User: The target is an inorganic pyrophosphatase from Actinomycetes: MTGTSDRYFAALDELVGTSRVVIDRPAGTAHPRVPQAIYPLDYGYLDGTTGGDGDGIDVFVGVEEGLGVVGVLLTADVAKRDVEVKVLLDCSALEIVAARAFVSEVLEIGGVLVRRSPEREQAG

The starting design is a 65-residue minibinder: SLDERVAKRMLRDVEKAFNANEKAMKKGDTPTLRKFQKDYGKQIRIIKRMLKAVQTGELQKLLDQ

A model of the two together, with the target as the first chain:
Amino acid sequence: MTGTSDRYFAALDELVGTSRVVIDRPAGTAHPRVPQAIYPLDYGYLDGTTGGDGDGIDVFVGVEEGLGVVGVLLTADVAKRDVEVKVLLDCSALEIVAARAFVSEVLEIGGVLVRRSPEREQAG
Amino acid sequence: SLDERVAKRMLRDVEKAFNANEKAMKKGDTPTLRKFQKDYGKQIRIIKRMLKAVQTGELQKLLDQ
């Protein structure tokens, strides 16, 4: 419950809203370097932004169209010596859990979920 | 529910990929078929855990971890 996270997610809203979302790893396809790891949801990047790997900011895209940015995964990959942010866009609760499990348990990369707090306390 | 349908689709995707890769490995000279089966089994178990959580109303518990 921090007011500063509101600015962070508002800025991500603007980056998403002013960028083209490009899916280059559709759900059901294999990870390029770990062939048994199957993407559980669409994955790609925000074209026009700069992410950790030289391409745009990474994004997981769920099936709840119009839901918007619901959180991020903060990743620390010791083997790559890299820290990245992966945006969770239009992800249902299950898709959030699946994206985190993909990074942390399937790919075994250090990953922390930061959920976007509801602006108002609304039931479901 | 939407999440149940999504979890079931995720499981089908992994099982399809596993079956396709297993068939290819049986035709190739691959010494580690058991390793591939184990690796796919891990992801299948993870997705089944999520599906069970959806079905038992415990998905929020996973989300809060």
């Amino acid at each position: 419950m921090t007011g500063t996270s509101d600015r962070y997610f508002a800025a991500l809203d603007e980056l998403v809203g002013t960028s083209r979302v490009v899916i280059d790893r559709p759900a059901g396809t294999a990870h390029p370097r770990v062939p048994q790891a199957i993407y559980p949801l669409d994955y790609g990047y925000l074209d026009g932004t700069t992410g950790g790997d030289g391409d745009g900011i990474d994004v997981f895209v769920g099936v709840e169209e119009g839901l918007g940015v619901v959180g991020v995964l903060l990743t620390a990959d010791v083997a790559k010596r890299d820290v990245e942010v992966k945006v969770l866009l239009d992800c249902s609760a299950l898709e959030i859990v699946a994206a985190r499990a993909f990074v942390s348990e399937v790919l075994e990369i250090g990953g922390v979920l930061v959920r976007r707090s509801p602006e108002r306390e609304q039931a479901g | 529910s939407l999440d149940e349908r999504v979890a079931k689709r995720m499981l089908r995707d992994v099982e399809k990929a596993f079956n396709a890769n297993e068939k290819a490995m049986k035709k190739g000279d691959t010494p580690t078929l058991r390793k591939f089966q184990k690796d796919y089994g891990k992801q299948i178990r993870i997705i089944k855990r999520m599906l069970k959580a959806v079905q038992t109303g415990e998905l929020q518990k996973l989300l809060d971890q």

How does it sit?

Advisor: Its three helices meet the target's helical stretch from Ala93 to Val106, with the first two also reaching the target loop carrying Gln36, Ile38 and Pro40. All structures and binding changes here are computed, and none is confirmed by measurement. The best design so far serves as the reference.

User: The first step puts asparagine in place of the binder's Asp3, in helix one, which hydrogen-bonds to target Ser92 and the Leu94 backbone. What is the net effect on binding?

Advisor: No net effect is predicted, so the reference stands. Asn3 loses the backbone bond but keeps the Ser92 bond, suggesting the charge is dispensable.

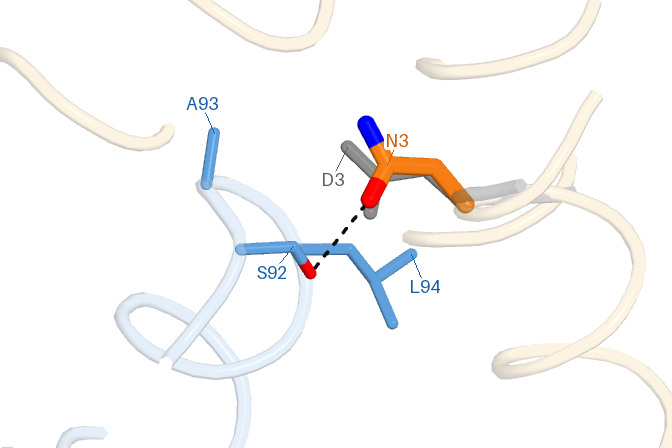
Asparagine in place of Asp3 near Ser92 and Leu94, with the old side chain gray, the new orange and target residues blue. Here and below, any dashes link polar atoms that lie close in one sampled model; a bond that most other predictions lack is treated as absent in the text.

User: Next come glutamine in place of Met10, tryptophan in place of Tyr40 and phenylalanine in place of Leu59, one per helix. Met10 touches target Pro40, Leu94 and Ala98; Tyr40, Gln36 and Ile38; Leu59, Ala93, Leu94 and Val97. Weaker or stronger?

Advisor: Weaker, by prediction. Phe59 keeps the same partners, but Gln10 trades Leu94 and Ala98 for a bond to target Pro40's backbone, and Trp40 leaves Ile38 for Pro35. Lost hydrophobic contact may be responsible, though no change is isolated.

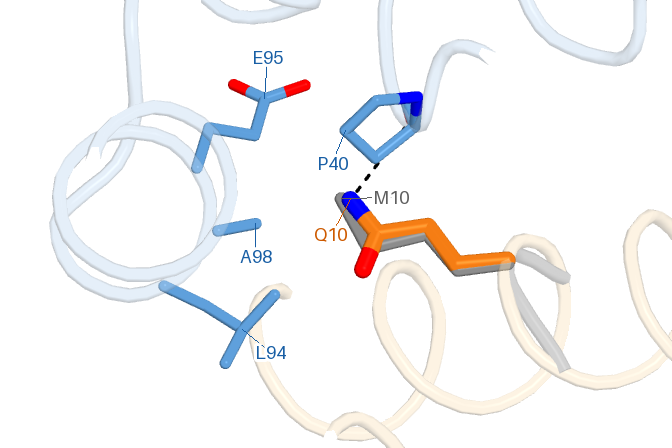
Glutamine in place of Met10, beside target Pro40, Leu94 and Ala98.

User: Met50, in helix two, rests on target Val97 and Ala98. In what direction, if any, would glutamate in its place move binding?

Advisor: Predicted binding stays put, and the change is not kept. Glu50 touches the same pair, probably through its side-chain carbons.

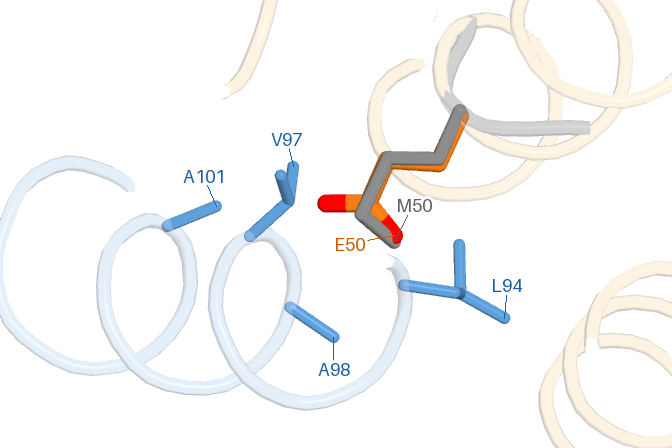
Glutamate in place of Met50, beside target Val97 and Ala98.

User: With glutamate in place of Asp3, the partner of target Ser92 and Leu94, does the binder become less sticky?

Advisor: No, it is modelled as equally sticky. Glu3 keeps both bonds and adds one to target Ala93's backbone, without evident benefit.

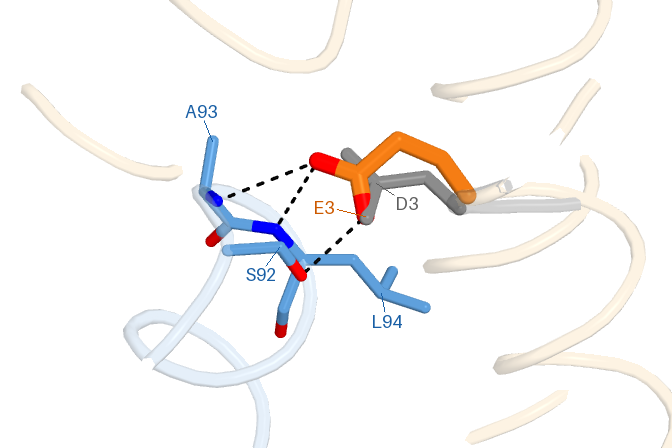
Glutamate in place of Asp3, beside target Ser92, Ala93 and Leu94.

User: Val6, in helix one, lies against target Leu94 and Glu95. What is the net effect of alanine in its place?

Advisor: None is predicted. Ala6 only grazes Leu94, and neighboring binder contacts loosen, so this packing seems to contribute little.

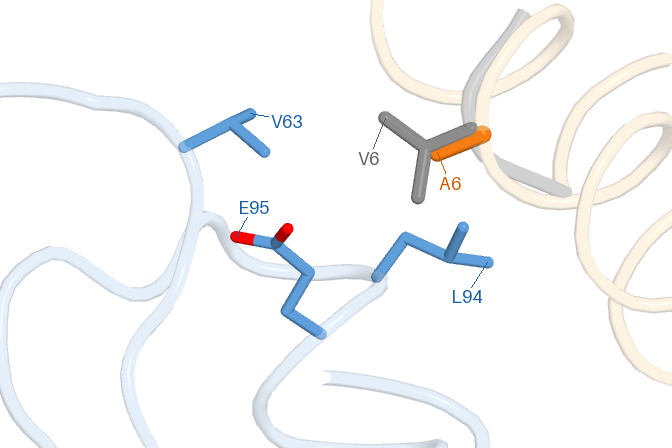
Alanine in place of Val6, near target Val63, Leu94 and Glu95.

User: Now aspartate in place of Gln43, glutamate in place of Ile46 and methionine in place of Gln60. In helix two, Gln43 bonds to target Ile38's backbone and touches Val106, while Ile46 meets Glu105. Gln60, in helix three, skims target Arg115. Weaker or stronger?

Advisor: Much weaker in the prediction, with no reliable bound arrangement. Two new acids near target Glu105 could be repelled, but the changes cannot be separated.

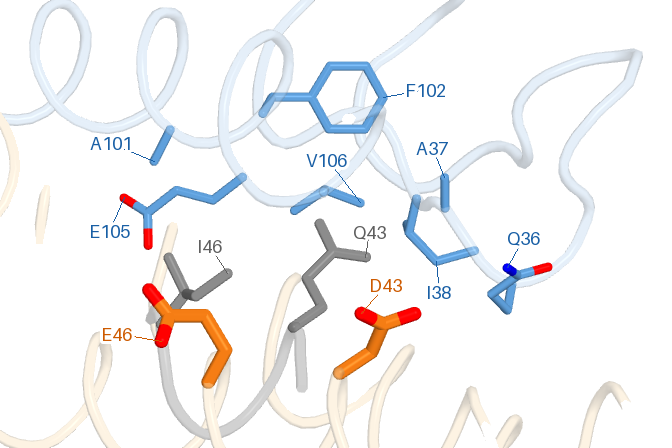
Aspartate in place of Gln43 and glutamate in place of Ile46, overlaid near target Ile38, Glu105 and Val106.

User: Consider asparagine in place of Asp3, leucine in place of Val6 and serine in place of Asp39. The first two touch target Ser92, Leu94 and Glu95 between them; Asp39, in helix two, bonds to Gln36. Which way does binding move?

Advisor: Upward, by prediction, and this becomes the reference. Asn3 holds target Ser92, Leu6 meets Val63 and Glu95, and Ser39 rests against Gln36. Binder Gln43 gains a bond to Gln36's backbone. A closer fit to that loop may help, but no single change earns the credit.

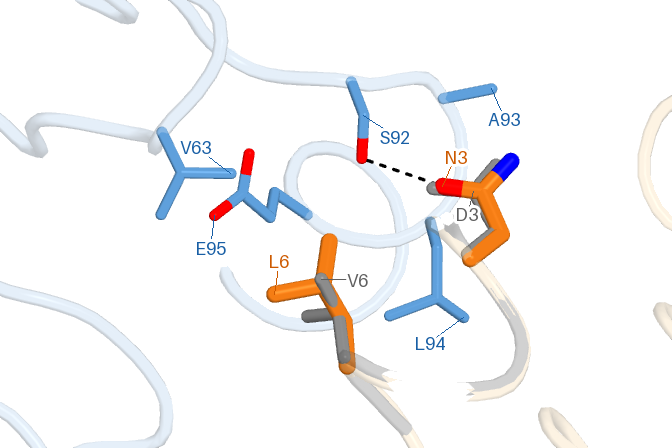
Asparagine in place of Asp3 and leucine in place of Val6, near target Val63, Ser92, Leu94 and Glu95.

User: Met50 now touches target Leu94, Val97 and Ala98. With glutamate in its place on this reference, is the binder less sticky?

Advisor: No, it is predicted to be stickier, and Glu50 is carried forward. It touches Val97 and Ala98, while binder Ser39 gains a bond to target Gln36's backbone and Leu59 regains Val97. Since this change was neutral earlier, the benefit probably depends on how the surrounding interface settles.

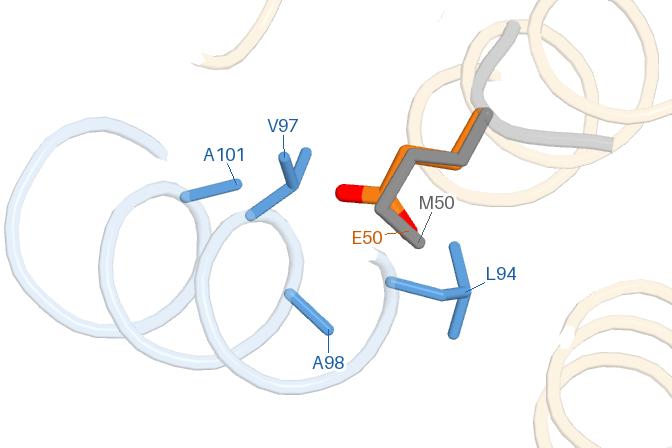
Glutamate in place of Met50, near target Leu94, Val97 and Ala98.

User: Next are tryptophan in place of Ala17, glutamine in place of Lys35 and glutamine in place of Leu63, one per helix. The first two brush target Ile38 and Gln36 respectively; Leu63 covers Ile96, Val97 and Arg115. What is the net effect?

Advisor: A large predicted loss, with no dependable pose. Crowding at binder position 17 or lost hydrophobic cover at 63 could each contribute.

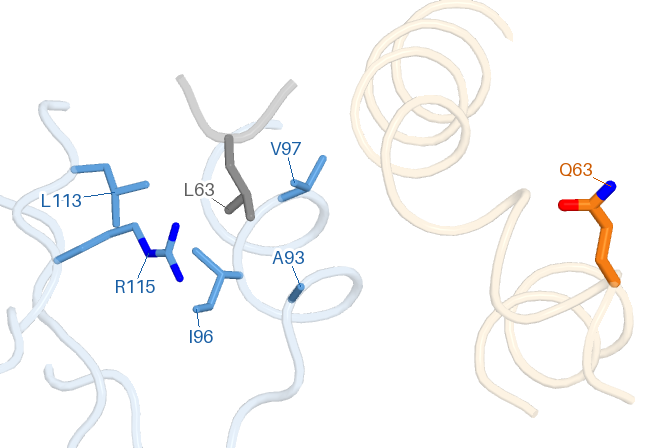
Glutamine in place of Leu63, overlaid near target Ile96, Val97 and Arg115.

User: Take methionine in place of Phe36, glutamate in place of Lys42 and valine in place of Leu62. In helix two, Phe36 touches target Pro35 and Gln36, while Lys42 pairs with Glu108 and bonds to Glu105's backbone. Leu62, in helix three, touches Val97. Weaker or stronger?

Advisor: Far weaker, as modelled. Met36 meets target Gln36 and Ala37, but Glu42 and Val62 hold nothing steadily. Reversing a charge beside target glutamates is a plausible cause, though not isolated.

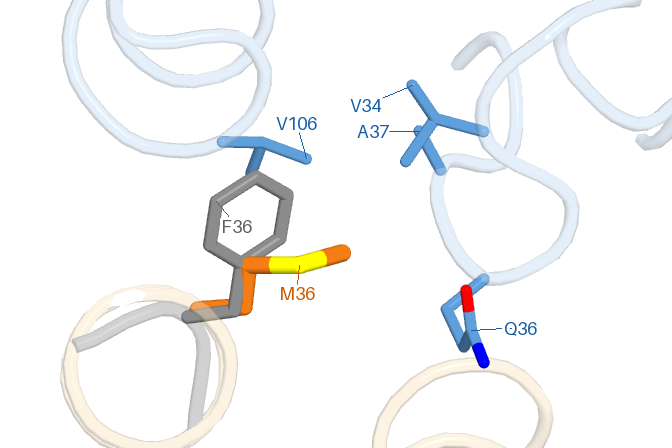
Methionine in place of Phe36, near target Gln36 and Ala37.

User: What about arginine in place of Lys42, leucine in place of Arg49 and lysine in place of Leu63? Lys42 and Arg49, both in helix two, form salt bridges with target Glu108 and Glu105; Leu63 covers Ile96 and Val97. Which direction?

Advisor: Sharply downward in the prediction, leaving no trustworthy pose. Removing a salt bridge while putting charge against a hydrophobic patch may explain it.

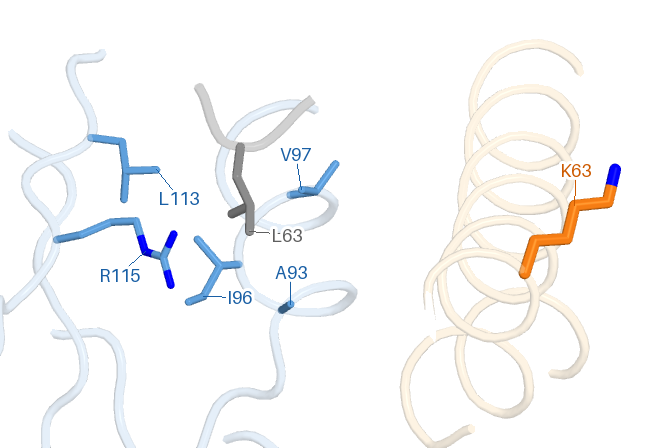
Lysine in place of Leu63, overlaid near target Ile96, Val97 and Arg115.

User: With phenylalanine in place of Glu50, which touches target Val97 and Ala98, is the binder less sticky?

Advisor: Yes, it is expected to be less sticky. Phe50 adds target Leu94 and Ala101, but binder Val54 loses Leu94, Leu59 loses Val97 and Ser39 loses its bond. The ring seems to displace its neighbors.

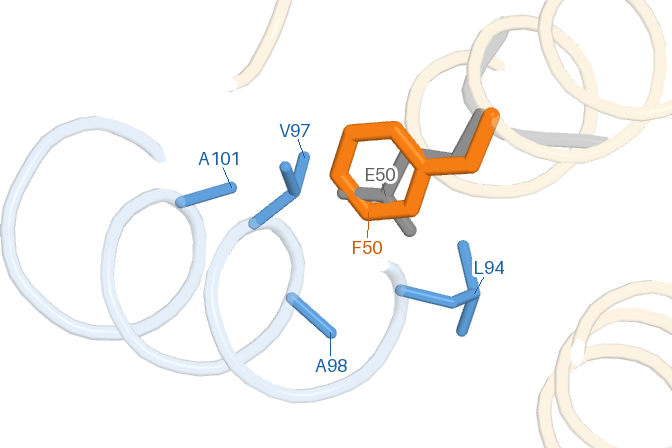
Phenylalanine in place of Glu50, near target Leu94, Val97, Ala98 and Ala101.

User: What is the net effect of tryptophan in place of Leu62, which lies on target Val97?

Advisor: No net effect is computed, so leucine stays. Trp62 spreads over target Ile96, Val97, Leu113 and Arg115, largely taking over binder Leu63's contacts, so gain and loss may cancel.

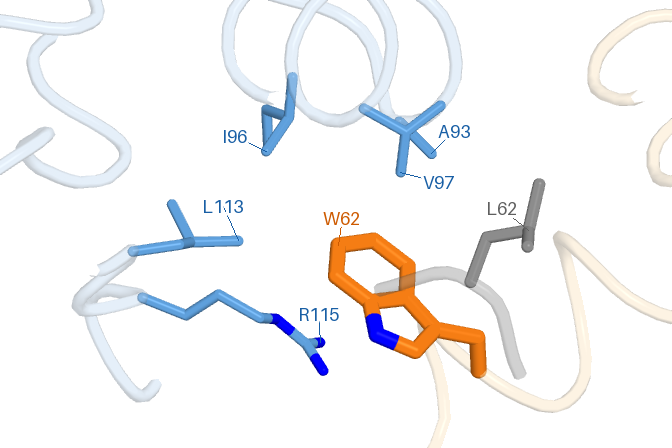
Tryptophan in place of Leu62, near target Ile96, Val97, Leu113 and Arg115.

User: Now arginine in place of Gln43, with alanine in place of both Leu59 and Leu63. Gln43 bonds to the backbone of target Gln36 and Ile38; the leucines cover the patch around Val97. Weaker or stronger?

Advisor: Much weaker by prediction, and no convincing complex emerges. Alanines offer little hydrophobic surface, and arginine may not fit the loop; either could matter.

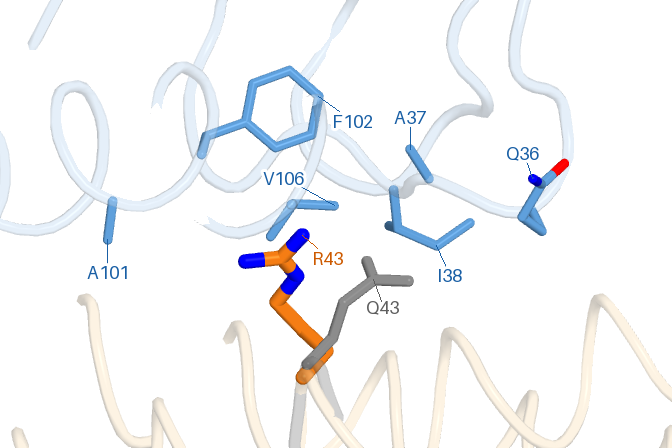
Arginine in place of Gln43, overlaid near target Gln36, Ile38 and Val106.

User: Leu6 touches target Val63 and Glu95. Where would valine in its place move binding?

Advisor: Nowhere, according to the prediction, so leucine remains. Val6 meets target Leu94 and Glu95, suggesting leucine is not essential to the earlier gain.

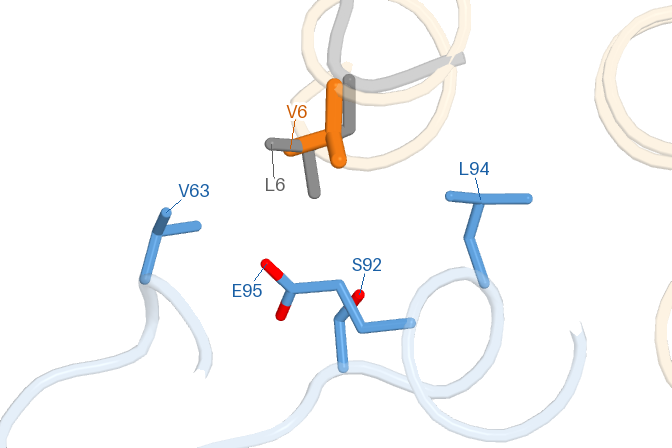
Valine in place of Leu6, near target Val63, Leu94 and Glu95.

User: Consider valine in place of Arg9, alanine in place of Lys42 and glutamine in place of Arg49. Arg9, in helix one, bonds to target Pro40's backbone; the others pair with Glu108 and Glu105. Is the binder less sticky?

Advisor: Yes, far less, as modelled. None of the replacements keeps a steady contact, and the bonds to target Gln36's backbone disappear. These basic residues probably matter as a group.

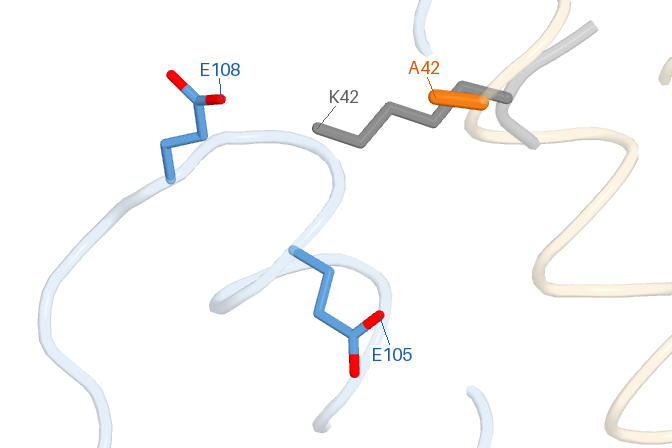
Alanine in place of Lys42, near target Glu105 and Glu108.

User: Lys35, in helix two, only skims target Gln36. What is the net effect of arginine in its place?

Advisor: A predicted net loss. Arg35 finds no steady partner, and binder Ser39 and Gln43 lose their bonds to Gln36's backbone. The contacts do not show why so mild a change disturbs them.

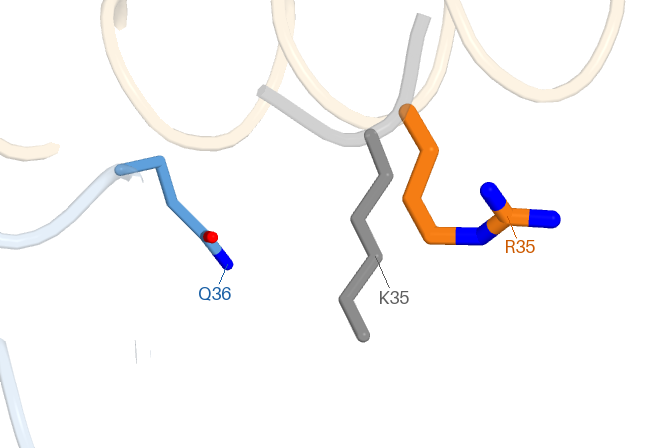
Arginine in place of Lys35, near target Gln36.

User: Met10 touches target Pro40, Leu94 and Ala98. Weaker or stronger with isoleucine in its place?

Advisor: Neither, by prediction. Ile10 keeps only Pro40, so the other contacts seem dispensable, which casts doubt on their role in the Gln10 variant's loss.

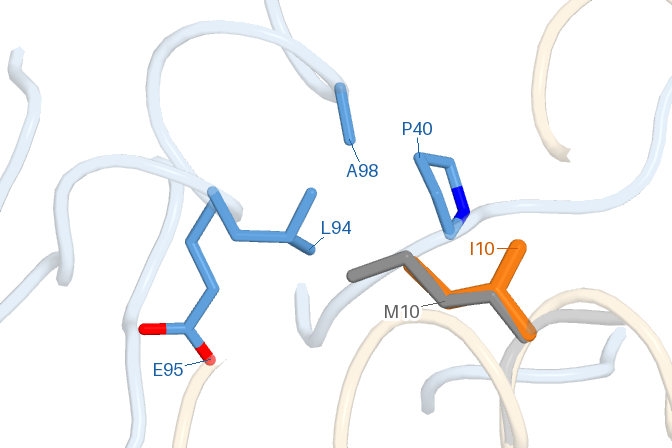
Isoleucine in place of Met10, near target Pro40, Leu94 and Ala98.

User: Ala17, in helix one, grazes target Ile38. In what direction would tyrosine in its place move binding?

Advisor: Downward, as computed. Tyr17 touches target Ala30 and Ile38 and bonds to Pro35's backbone, but binder Phe36, Ser39 and Tyr40 each lose a loop contact. The ring probably crowds them.

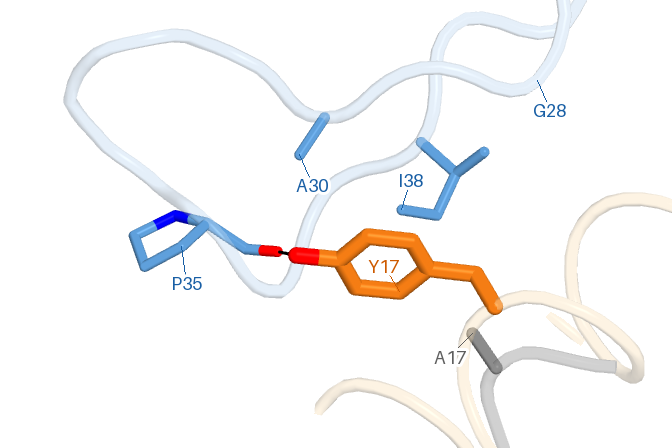
Tyrosine in place of Ala17, near target Ala30, Pro35 and Ile38.

User: Which design is best overall?

Advisor: The one carrying Asn3, Leu6, Ser39 and Glu50, with a confidently modelled interface and far better predicted binding than the start: SLNERLAKRMLRDVEKAFNANEKAMKKGDTPTLRKFQKSYGKQIRIIKRELKAVQTGELQKLLDQ

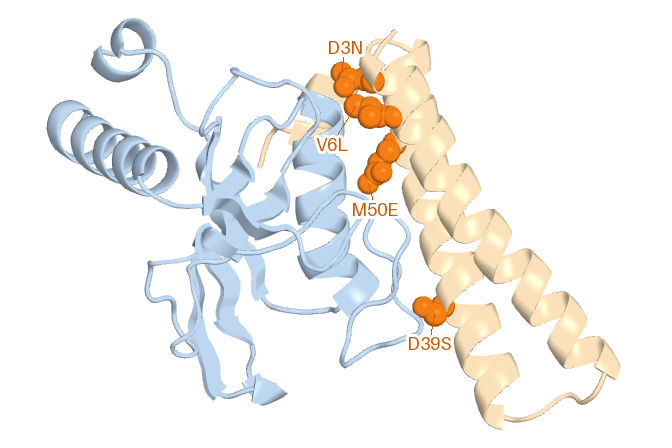
The final complex, with the target pale blue, the binder pale orange and side chains differing from the start as orange spheres.

User: What does this target want from a binder?

Advisor: The predictions favor large hydrophobic side chains at binder positions 59, 62 and 63, over the patch around target Val97; basic residues at 42 and 49, facing target Glu108 and Glu105; and Ser39 and Gln43 bonding to the target loop's backbone, flanked by Phe36 and Tyr40. Most of that evidence comes from combined changes.

Binder positions 3, 6 and 10 tolerate some variation, and glutamate suits 50 once Asn3, Leu6 and Ser39 are present. The predictions disfavor aromatic rings at 17 and 50, arginine at 35, and combinations that strip helix three's leucines or bring acids toward the target's glutamates.